Designing a minibinder against ClgR

The target was the transcriptional regulator ClgR: MASLVREVIGEVLRGARTSQGRTLREVSDAARVSLGYLSEVERGRKEPSSELLNAICDALRVPLSEVLLDAGERMAREERAAHTATTIDASTKIVIPPVVSLAVA

The starting minibinder had 92 residues: SNLKDEIRRFVRRRARGIRELRELLEKYKSGELSPDELLDALDSELNSKIKGDLERFLSPRISAKVYISVEDFKELSDGSYEITVKARVKVN

The two are predicted to dock like this:
């Protein structure tokens, strides 16, 4: 199954933000969008309007054109690999026990 | 065993050894992190600690780029947390 456009764009945006060492809060504040909205865009669960996408790119100080080129290149690679396995999604559940501290009380 | 199952076991084994995941969950439980901030931090820790190792594990058989994300989390009745982790493996 091929990646959705919003998923690929989200990956590119998250990569830019994390490579800059910036938090969701820092970028969402600069873009004037809610933290939850930026989180959903980066995870590919929301498709931003052109205006909001541009605002996010401005906040990241990355040209929108570069984001679109990177996304396009990723999509083109998937399209060319149509007769080979392109994406494997493996999901698993992990249970993390609560921290047990040797506190006085 | 199939490749998906191998990836699942690899991720489970390595994630259980990452003590920082428990520290992040504590910050969430104390209110220091919102749910979205927790997801972002968990994604970062998992990619930092597992992505490269998984790519190397797969390398003799396939050349791939790995992306790891947390799809969901929930608190269980005993106070533990269940985290659903997805490894997306894009073959080069």
């Amino acid at each position: 199954m091929a990646s959705l456009v919003r998923e690929v764009i989200g990956e590119v945006l998250r990569g830019a933000r994390t490579s800059q060492g910036r938090t969701l809060r820092e970028v969402s504040d600069a873009a004037r969008v809610s933290l939850g909205y930026l989180s959903e865009v980066e995870r590919g669960r929301k498709e931003p309007s052109s205006e909001l996408l541009n605002a996010i790119c401005d906040a990241l100080r990355v040209p929108l054109s570069e984001v679109l080129l990177d996304a396009g290149e990723r999509m083109a690679r998937e399209e060319r690999a149509a007769h080979t396995a392109t994406t494997i999604d493996a999901s698993t559940k992990i249970v993390i026990p609560p921290v047990v501290s040797l506190a006085v009380a | 065993s199939n490749l998906k199952d191998e990836i699942r076991r690899f991720v489970r084994r390595r994630a259980r050894g990452i003590r920082e995941l428990r520290e992040l969950l504590e910050k969430y439980k104390s209110g220091e992190l919102s749910p979205d901030e927790l997801l972002d931090a968990l994604d970062s820790e998992l990619n930092s600690k597992i992505k490269g190792d998984l790519e190397r594990f797969l390398s003799p058989r396939i050349s791939a780029k790995v992306y790891i994300s947390v799809e969901d989390f929930k608190e269980l009745s005993d106070g533990s947390y269940e985290i659903t982790v997805k490894a997306r493996v894009k073959v080069n």

Every structure and outcome described here came from a computer prediction, and none was measured in an experiment.

1. The first trial combined p.Glu37Lys in the binder's third helix, p.Asp78Asn in a loop and p.Tyr81Ser in its second strand. Glu37 had formed a salt bridge with target Arg25 and leaned on Leu35, Asp78 had grazed target Pro98, and Tyr81 had paired its backbone with target Ile96. Predicted binding was essentially unchanged, so the starting design remained the parent, the best design so far. Lys37 found no steady partner, and binder Asp36 lost hold of target Ser39. Ser81 kept the backbone pairing, which probably did not need an aromatic ring.

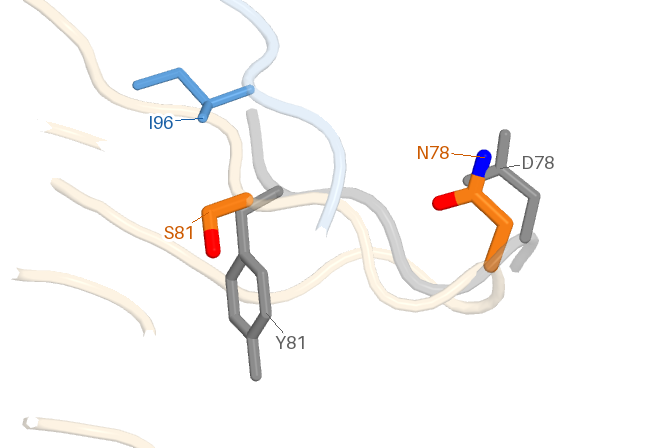
Binder swaps p.Tyr81Ser and p.Asp78Asn with target Ile96, showing old side chains in gray, new ones in orange and the target in blue. Throughout, dashed lines are the polar contacts of just the one model drawn; a bond that most other predictions lack is treated as absent in the text.

2. Next came p.Ser34Leu, p.Asp40Leu and p.Ala87Lys. In the parent, loop residue Ser34 brushed target Leu35, helical Asp40 formed salt bridges with target Arg14 and Arg17, and strand residue Ala87 paired with target Ala90. Computed binding went down sharply, and the swaps were dropped. The complex could not be modelled reliably, leaving no new contacts to read. Losing the salt bridges or crowding the paired strands with lysine were plausible causes, but no swap was tested alone.

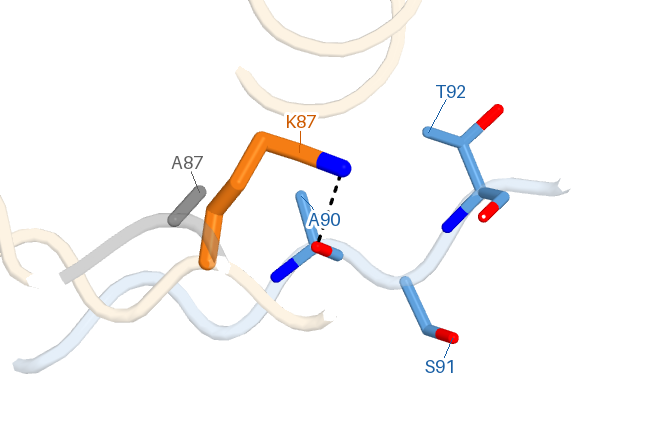
Binder swap p.Ala87Lys with target Ala90, Ser91 and Thr92.

3. In the binder's first helix, p.Arg16Gln replaced an arginine that only just reached target Ile94. The variant came out level in the prediction and was not kept. Gln16 hydrogen-bonded to the backbone of target Val95, perhaps gaining little because such a bond replaces one to water.

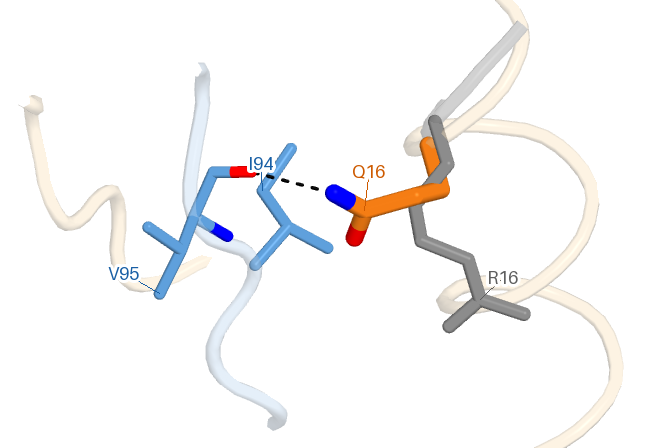
Binder swap p.Arg16Gln beside target Ile94 and Val95.

4. This trial joined p.Glu26Leu, p.Ser44Gln and p.Ser80Tyr. Glu26, in the binder's second helix, had rested on target Val99; Ser44, in the third, had hydrogen-bonded to target Arg14; and strand residue Ser80 had lain against target Pro97. Computed binding held steady, and the parent stayed. Tyr80 covered target Pro97 and Pro98, Gln44 met target Thr18 instead of Arg14, and Leu26 hardly reached target Val99. Gains and losses may have cancelled.

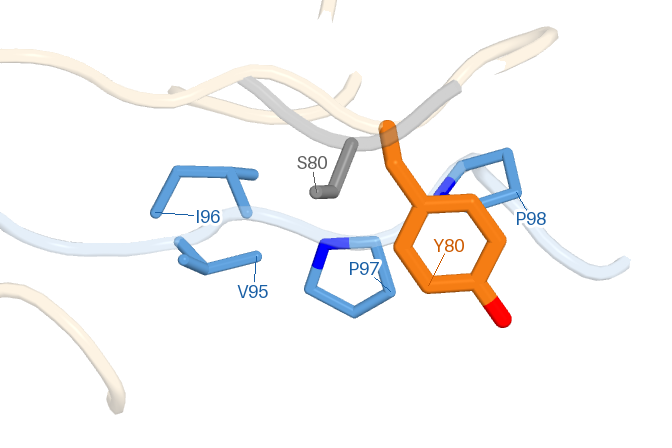
Binder swap p.Ser80Tyr with target Val95 through Pro98.

5. The swap p.Lys90Glu reversed a charge in the binder's second strand that had paired with target Glu11 and Glu78. Predicted binding was about the same, and the parent kept its lysine. Glu90 made only glancing contacts, but binder Arg88 traded its salt bridge with target Asp89 for one with Glu11, which may have cushioned the loss.

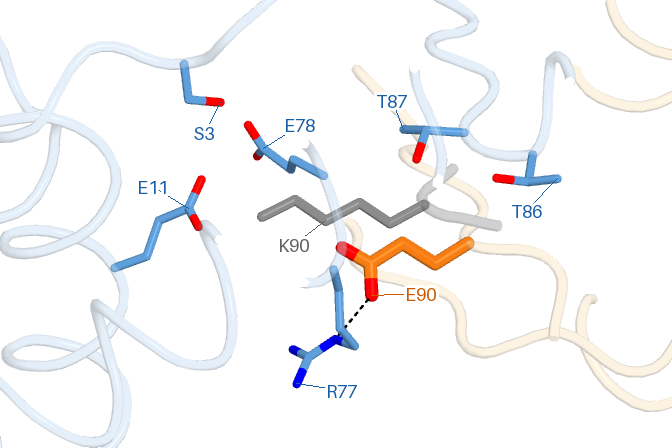
Binder swap p.Lys90Glu among target Glu11, Arg77, Glu78, Thr86 and Thr87.

6. In the binder's first strand, p.Glu71Asp shortened a residue that hydrogen-bonded to target Ser91 and, through its backbone, to target Arg45. The variant roughly matched the parent in silico and was set aside. Asp71 retained only the backbone bond, suggesting that the side-chain bond had contributed little.

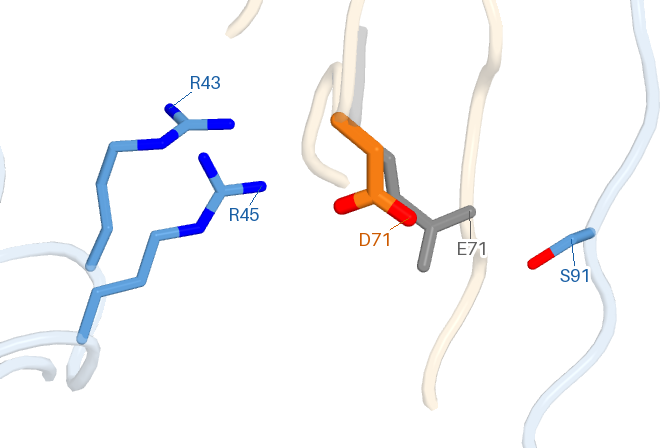
Binder swap p.Glu71Asp with target Arg43, Arg45 and Ser91.

7. The lone swap p.Glu37Arg replaced the binder glutamate that engaged target Arg25 and Leu35. Computed binding scarcely moved, and the parent stood. Like lysine earlier, Arg37 had no lasting contact, and binder Asp36 again let go of target Ser39. Repulsion from target Arg25 may have loosened this corner, though the contacts did not explain why that cost so little.

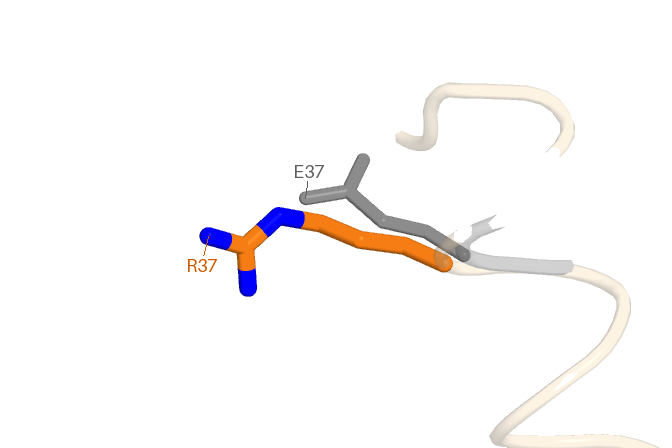
Binder swap p.Glu37Arg, with the old binder laid onto the new pose and no target residue near enough to draw.

8. The swap p.Val85Ile enlarged a second-strand residue that paired with the backbone of target Thr92 and nestled against Ile94. The prediction showed no real difference, so valine stayed. Ile85 preserved both interactions, while binder Arg12 and Arg16 settled against target Ile94. Both side chains are beta-branched and suit strands, which probably made them interchangeable.

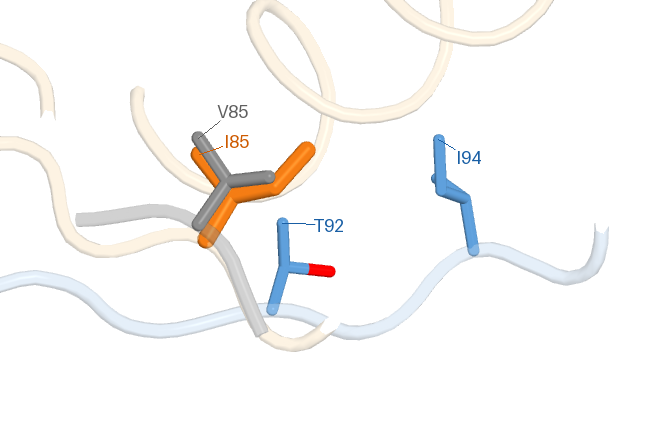
Binder swap p.Val85Ile next to target Thr92 and Ile94.

9. Early in the binder's first helix, p.Lys4Tyr replaced a lysine lying against target Ile88. The variant was predicted to bind about as tightly as the parent and was not adopted. Tyr4 lay on target Asp89 and Ala90 while binder Ile7 took up Ile88, so the packing seemed merely redistributed.

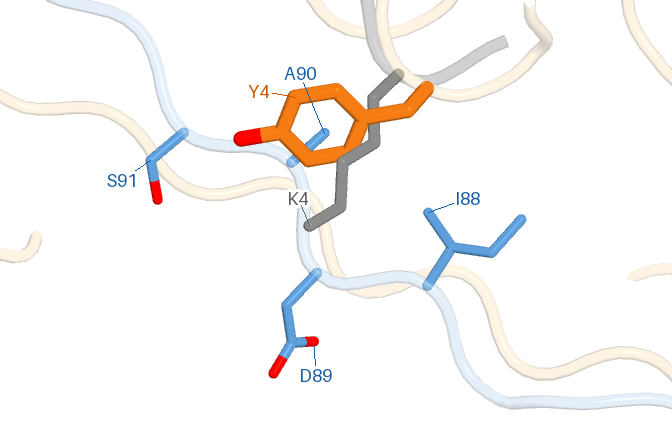
Binder swap p.Lys4Tyr along target Ile88 through Ser91.

10. Then p.Arg22Gln, p.Ile83Met and p.Lys90Thr arrived together. Arg22, in the binder's second helix, had touched target Ile96 and Val99 and hydrogen-bonded to the Pro97 backbone. On the second strand, Ile83 had paired with target Ile94 and pressed against Ile96, and Lys90 had bridged to target Glu11 and Glu78. Predicted binding was effectively unchanged, as was the parent. Gln22 reproduced the arginine's contacts, Met83 kept only the backbone pairing, and Thr90 lost the salt bridges. Neither positive charge appeared essential.

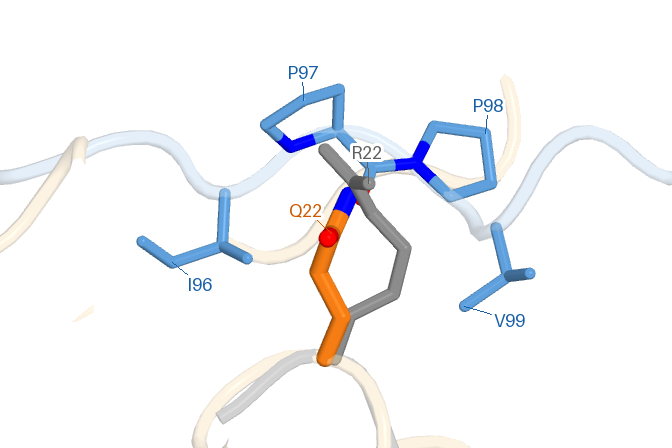
Binder swap p.Arg22Gln with target Ile96 through Val99.

11. The swap p.Ser69Asn altered a first-strand residue at the fringe of target Arg43. It left computed binding about where it was and was not carried forward. Asn69 made equally faint contact, so the position probably had little influence with either small polar residue.

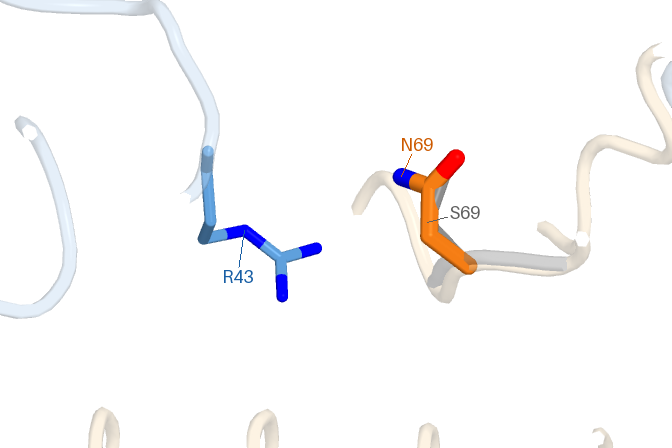
Binder swap p.Ser69Asn near target Arg43.

12. In the binder's second helix, p.Leu21Lys put a charge where leucine had met target Ile96. The design came out neither ahead nor behind in the prediction, and leucine remained. Lys21 made no stable contact, and binder Arg22 also slipped off Ile96. Binder Leu25 and Ile83 still covered that target side chain, which may have been enough.

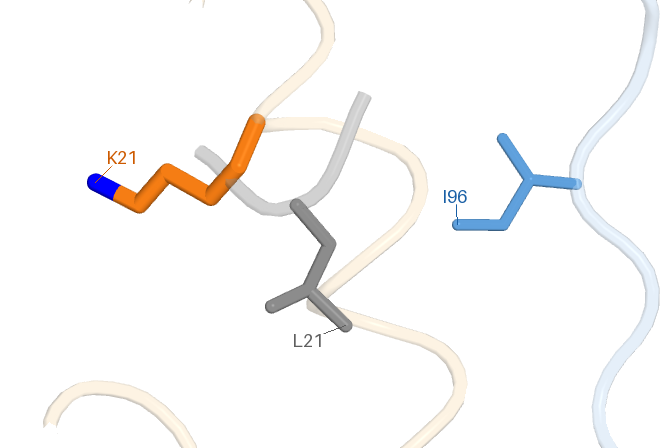
Binder swap p.Leu21Lys with target Ile96.

13. Near the start of the binder's third helix, p.Asp36Pro replaced an aspartate that sat against target Leu35 and Ser39 and hydrogen-bonded to the serine. This design was predicted to bind far more tightly and became the parent. Pro36 gave up the hydrogen bond and rested on target Leu35 and Gly36. Its nonpolar ring probably suited the leucine and the bare backbone at glycine better than a carboxylate, which is costly to strip of water. Proline also fits well in a helix's first turn, where its rigidity may have steadied the contact.

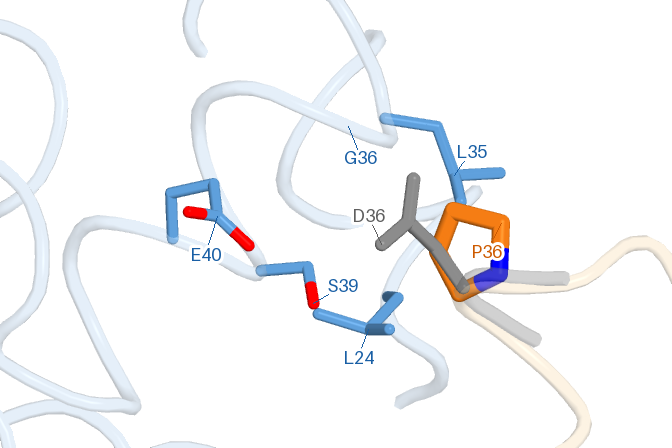
Binder swap p.Asp36Pro with target Leu24, Leu35, Gly36, Ser39 and Glu40.

14. The new parent received p.Tyr67Arg in its first strand, and p.Tyr81Phe and p.Val91Pro in its second. Tyr67 had leaned on target Glu11, Tyr81 had paired with target Ile96, and Val91 had both paired with and rested against target Thr86. The combination outperformed the parent in silico, and all three swaps were carried forward. Arg67 stayed on target Glu11, though close to the positive Arg74, and Phe81 kept its pairing. Pro91, lacking an amide hydrogen, lost the backbone bond but lay against target Ala85 and Thr86. Binder Leu21 also gained contact with target Ile96. A stiffer strand end or attraction to Glu11 might have helped, but the effects could not be separated.

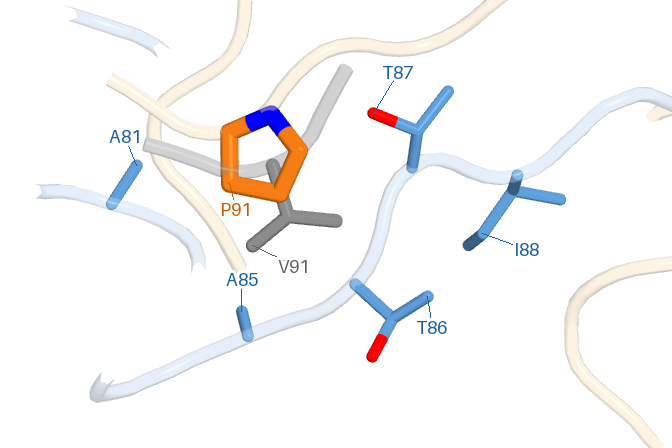
Binder swap p.Val91Pro with target Ala81 and Ala85 through Ile88.

15. The swap p.Ile83Met returned alone, at the strand residue that paired with target Ile94 and touched Ile96. Computed binding showed no clear shift, and the parent kept isoleucine. Met83 again held the backbone bond without the side-chain contact, suggesting that this packing was dispensable.

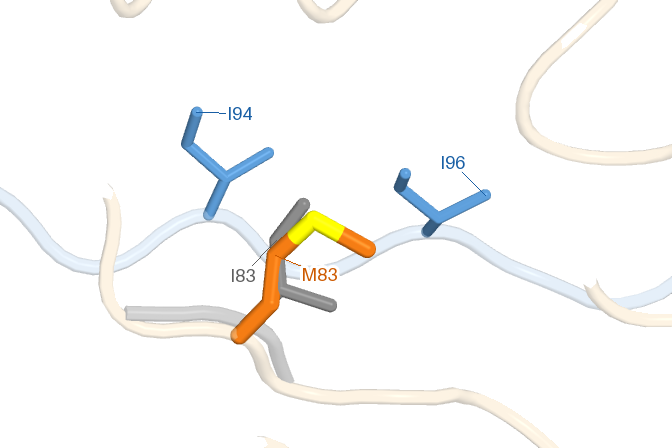
Binder swap p.Ile83Met beside target Ile94 and Ile96.

16. This trial brought together p.Arg22Gln, p.Asp53Pro and p.Phe81Tyr. Binder Arg22 had contacted target Ile96, Pro97 and Val99, Asp53 in the third helix had no regular target partner, and Phe81 had paired with target Ile96. The variant performed much like the parent in silico and did not replace it. Gln22 held target Ile96 and Pro97 but not Val99, Pro53 stayed out of the interface, and Tyr81 kept the pairing. The preserved bonds to the target backbone may explain the tolerance.

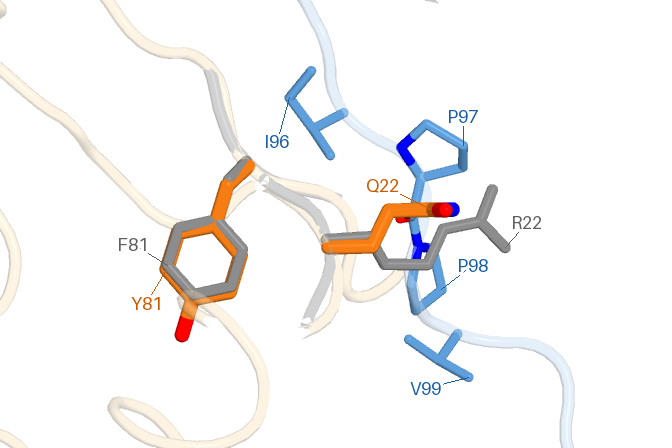
Binder swaps p.Arg22Gln and p.Phe81Tyr with target Ile96 through Val99.

The best design came from trial 14 and carried p.Asp36Pro, p.Tyr67Arg, p.Tyr81Phe and p.Val91Pro. Its predicted binding was greatly improved over the start, and its interface was modelled with confidence.

Its sequence was: SNLKDEIRRFVRRRARGIRELRELLEKYKSGELSPPELLDALDSELNSKIKGDLERFLSPRISAKVRISVEDFKELSDGSFEITVKARVKPN

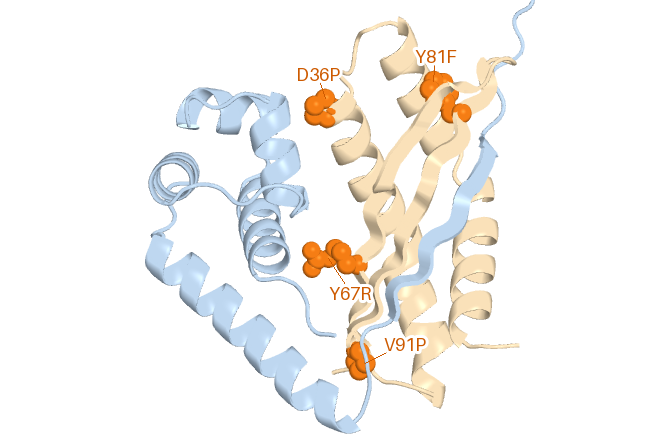
The final complex, with the target in pale blue, the binder in pale orange and side chains that differ from the start as orange spheres.

The predictions favored a binder that held two regions of ClgR. Along the target's extended stretch from Ile88 to Ile96, binder positions 81, 83, 85, 87 and 89 supplied backbone pairing, mostly from nonpolar residues suited to a strand. Binder Leu3, Ile7, Val11, Leu21 and Leu25 added hydrophobic cover from the helices. Side chains had some freedom here: isoleucine served at 85, methionine at 83 and even serine at 81, while extra peripheral contacts brought no clear gain.

Against the target's helices, the predictions favored proline over aspartate at binder position 36, facing target Leu35 and Gly36. This was the only swap that raised computed binding by itself. Nearby, the best design kept acidic Glu37, Asp40 and Asp43 opposite target arginines, although the salt bridge at binder position 37, like those at 90, appeared expendable. Binder Arg67, Phe81 and Pro91 were favored only as a set. The combination to avoid put leucines at binder positions 34 and 40 and lysine at 87, so the cautious reading of the predictions was to keep an acid facing target Arg14 and Arg17, and a small residue opposite target Ala90.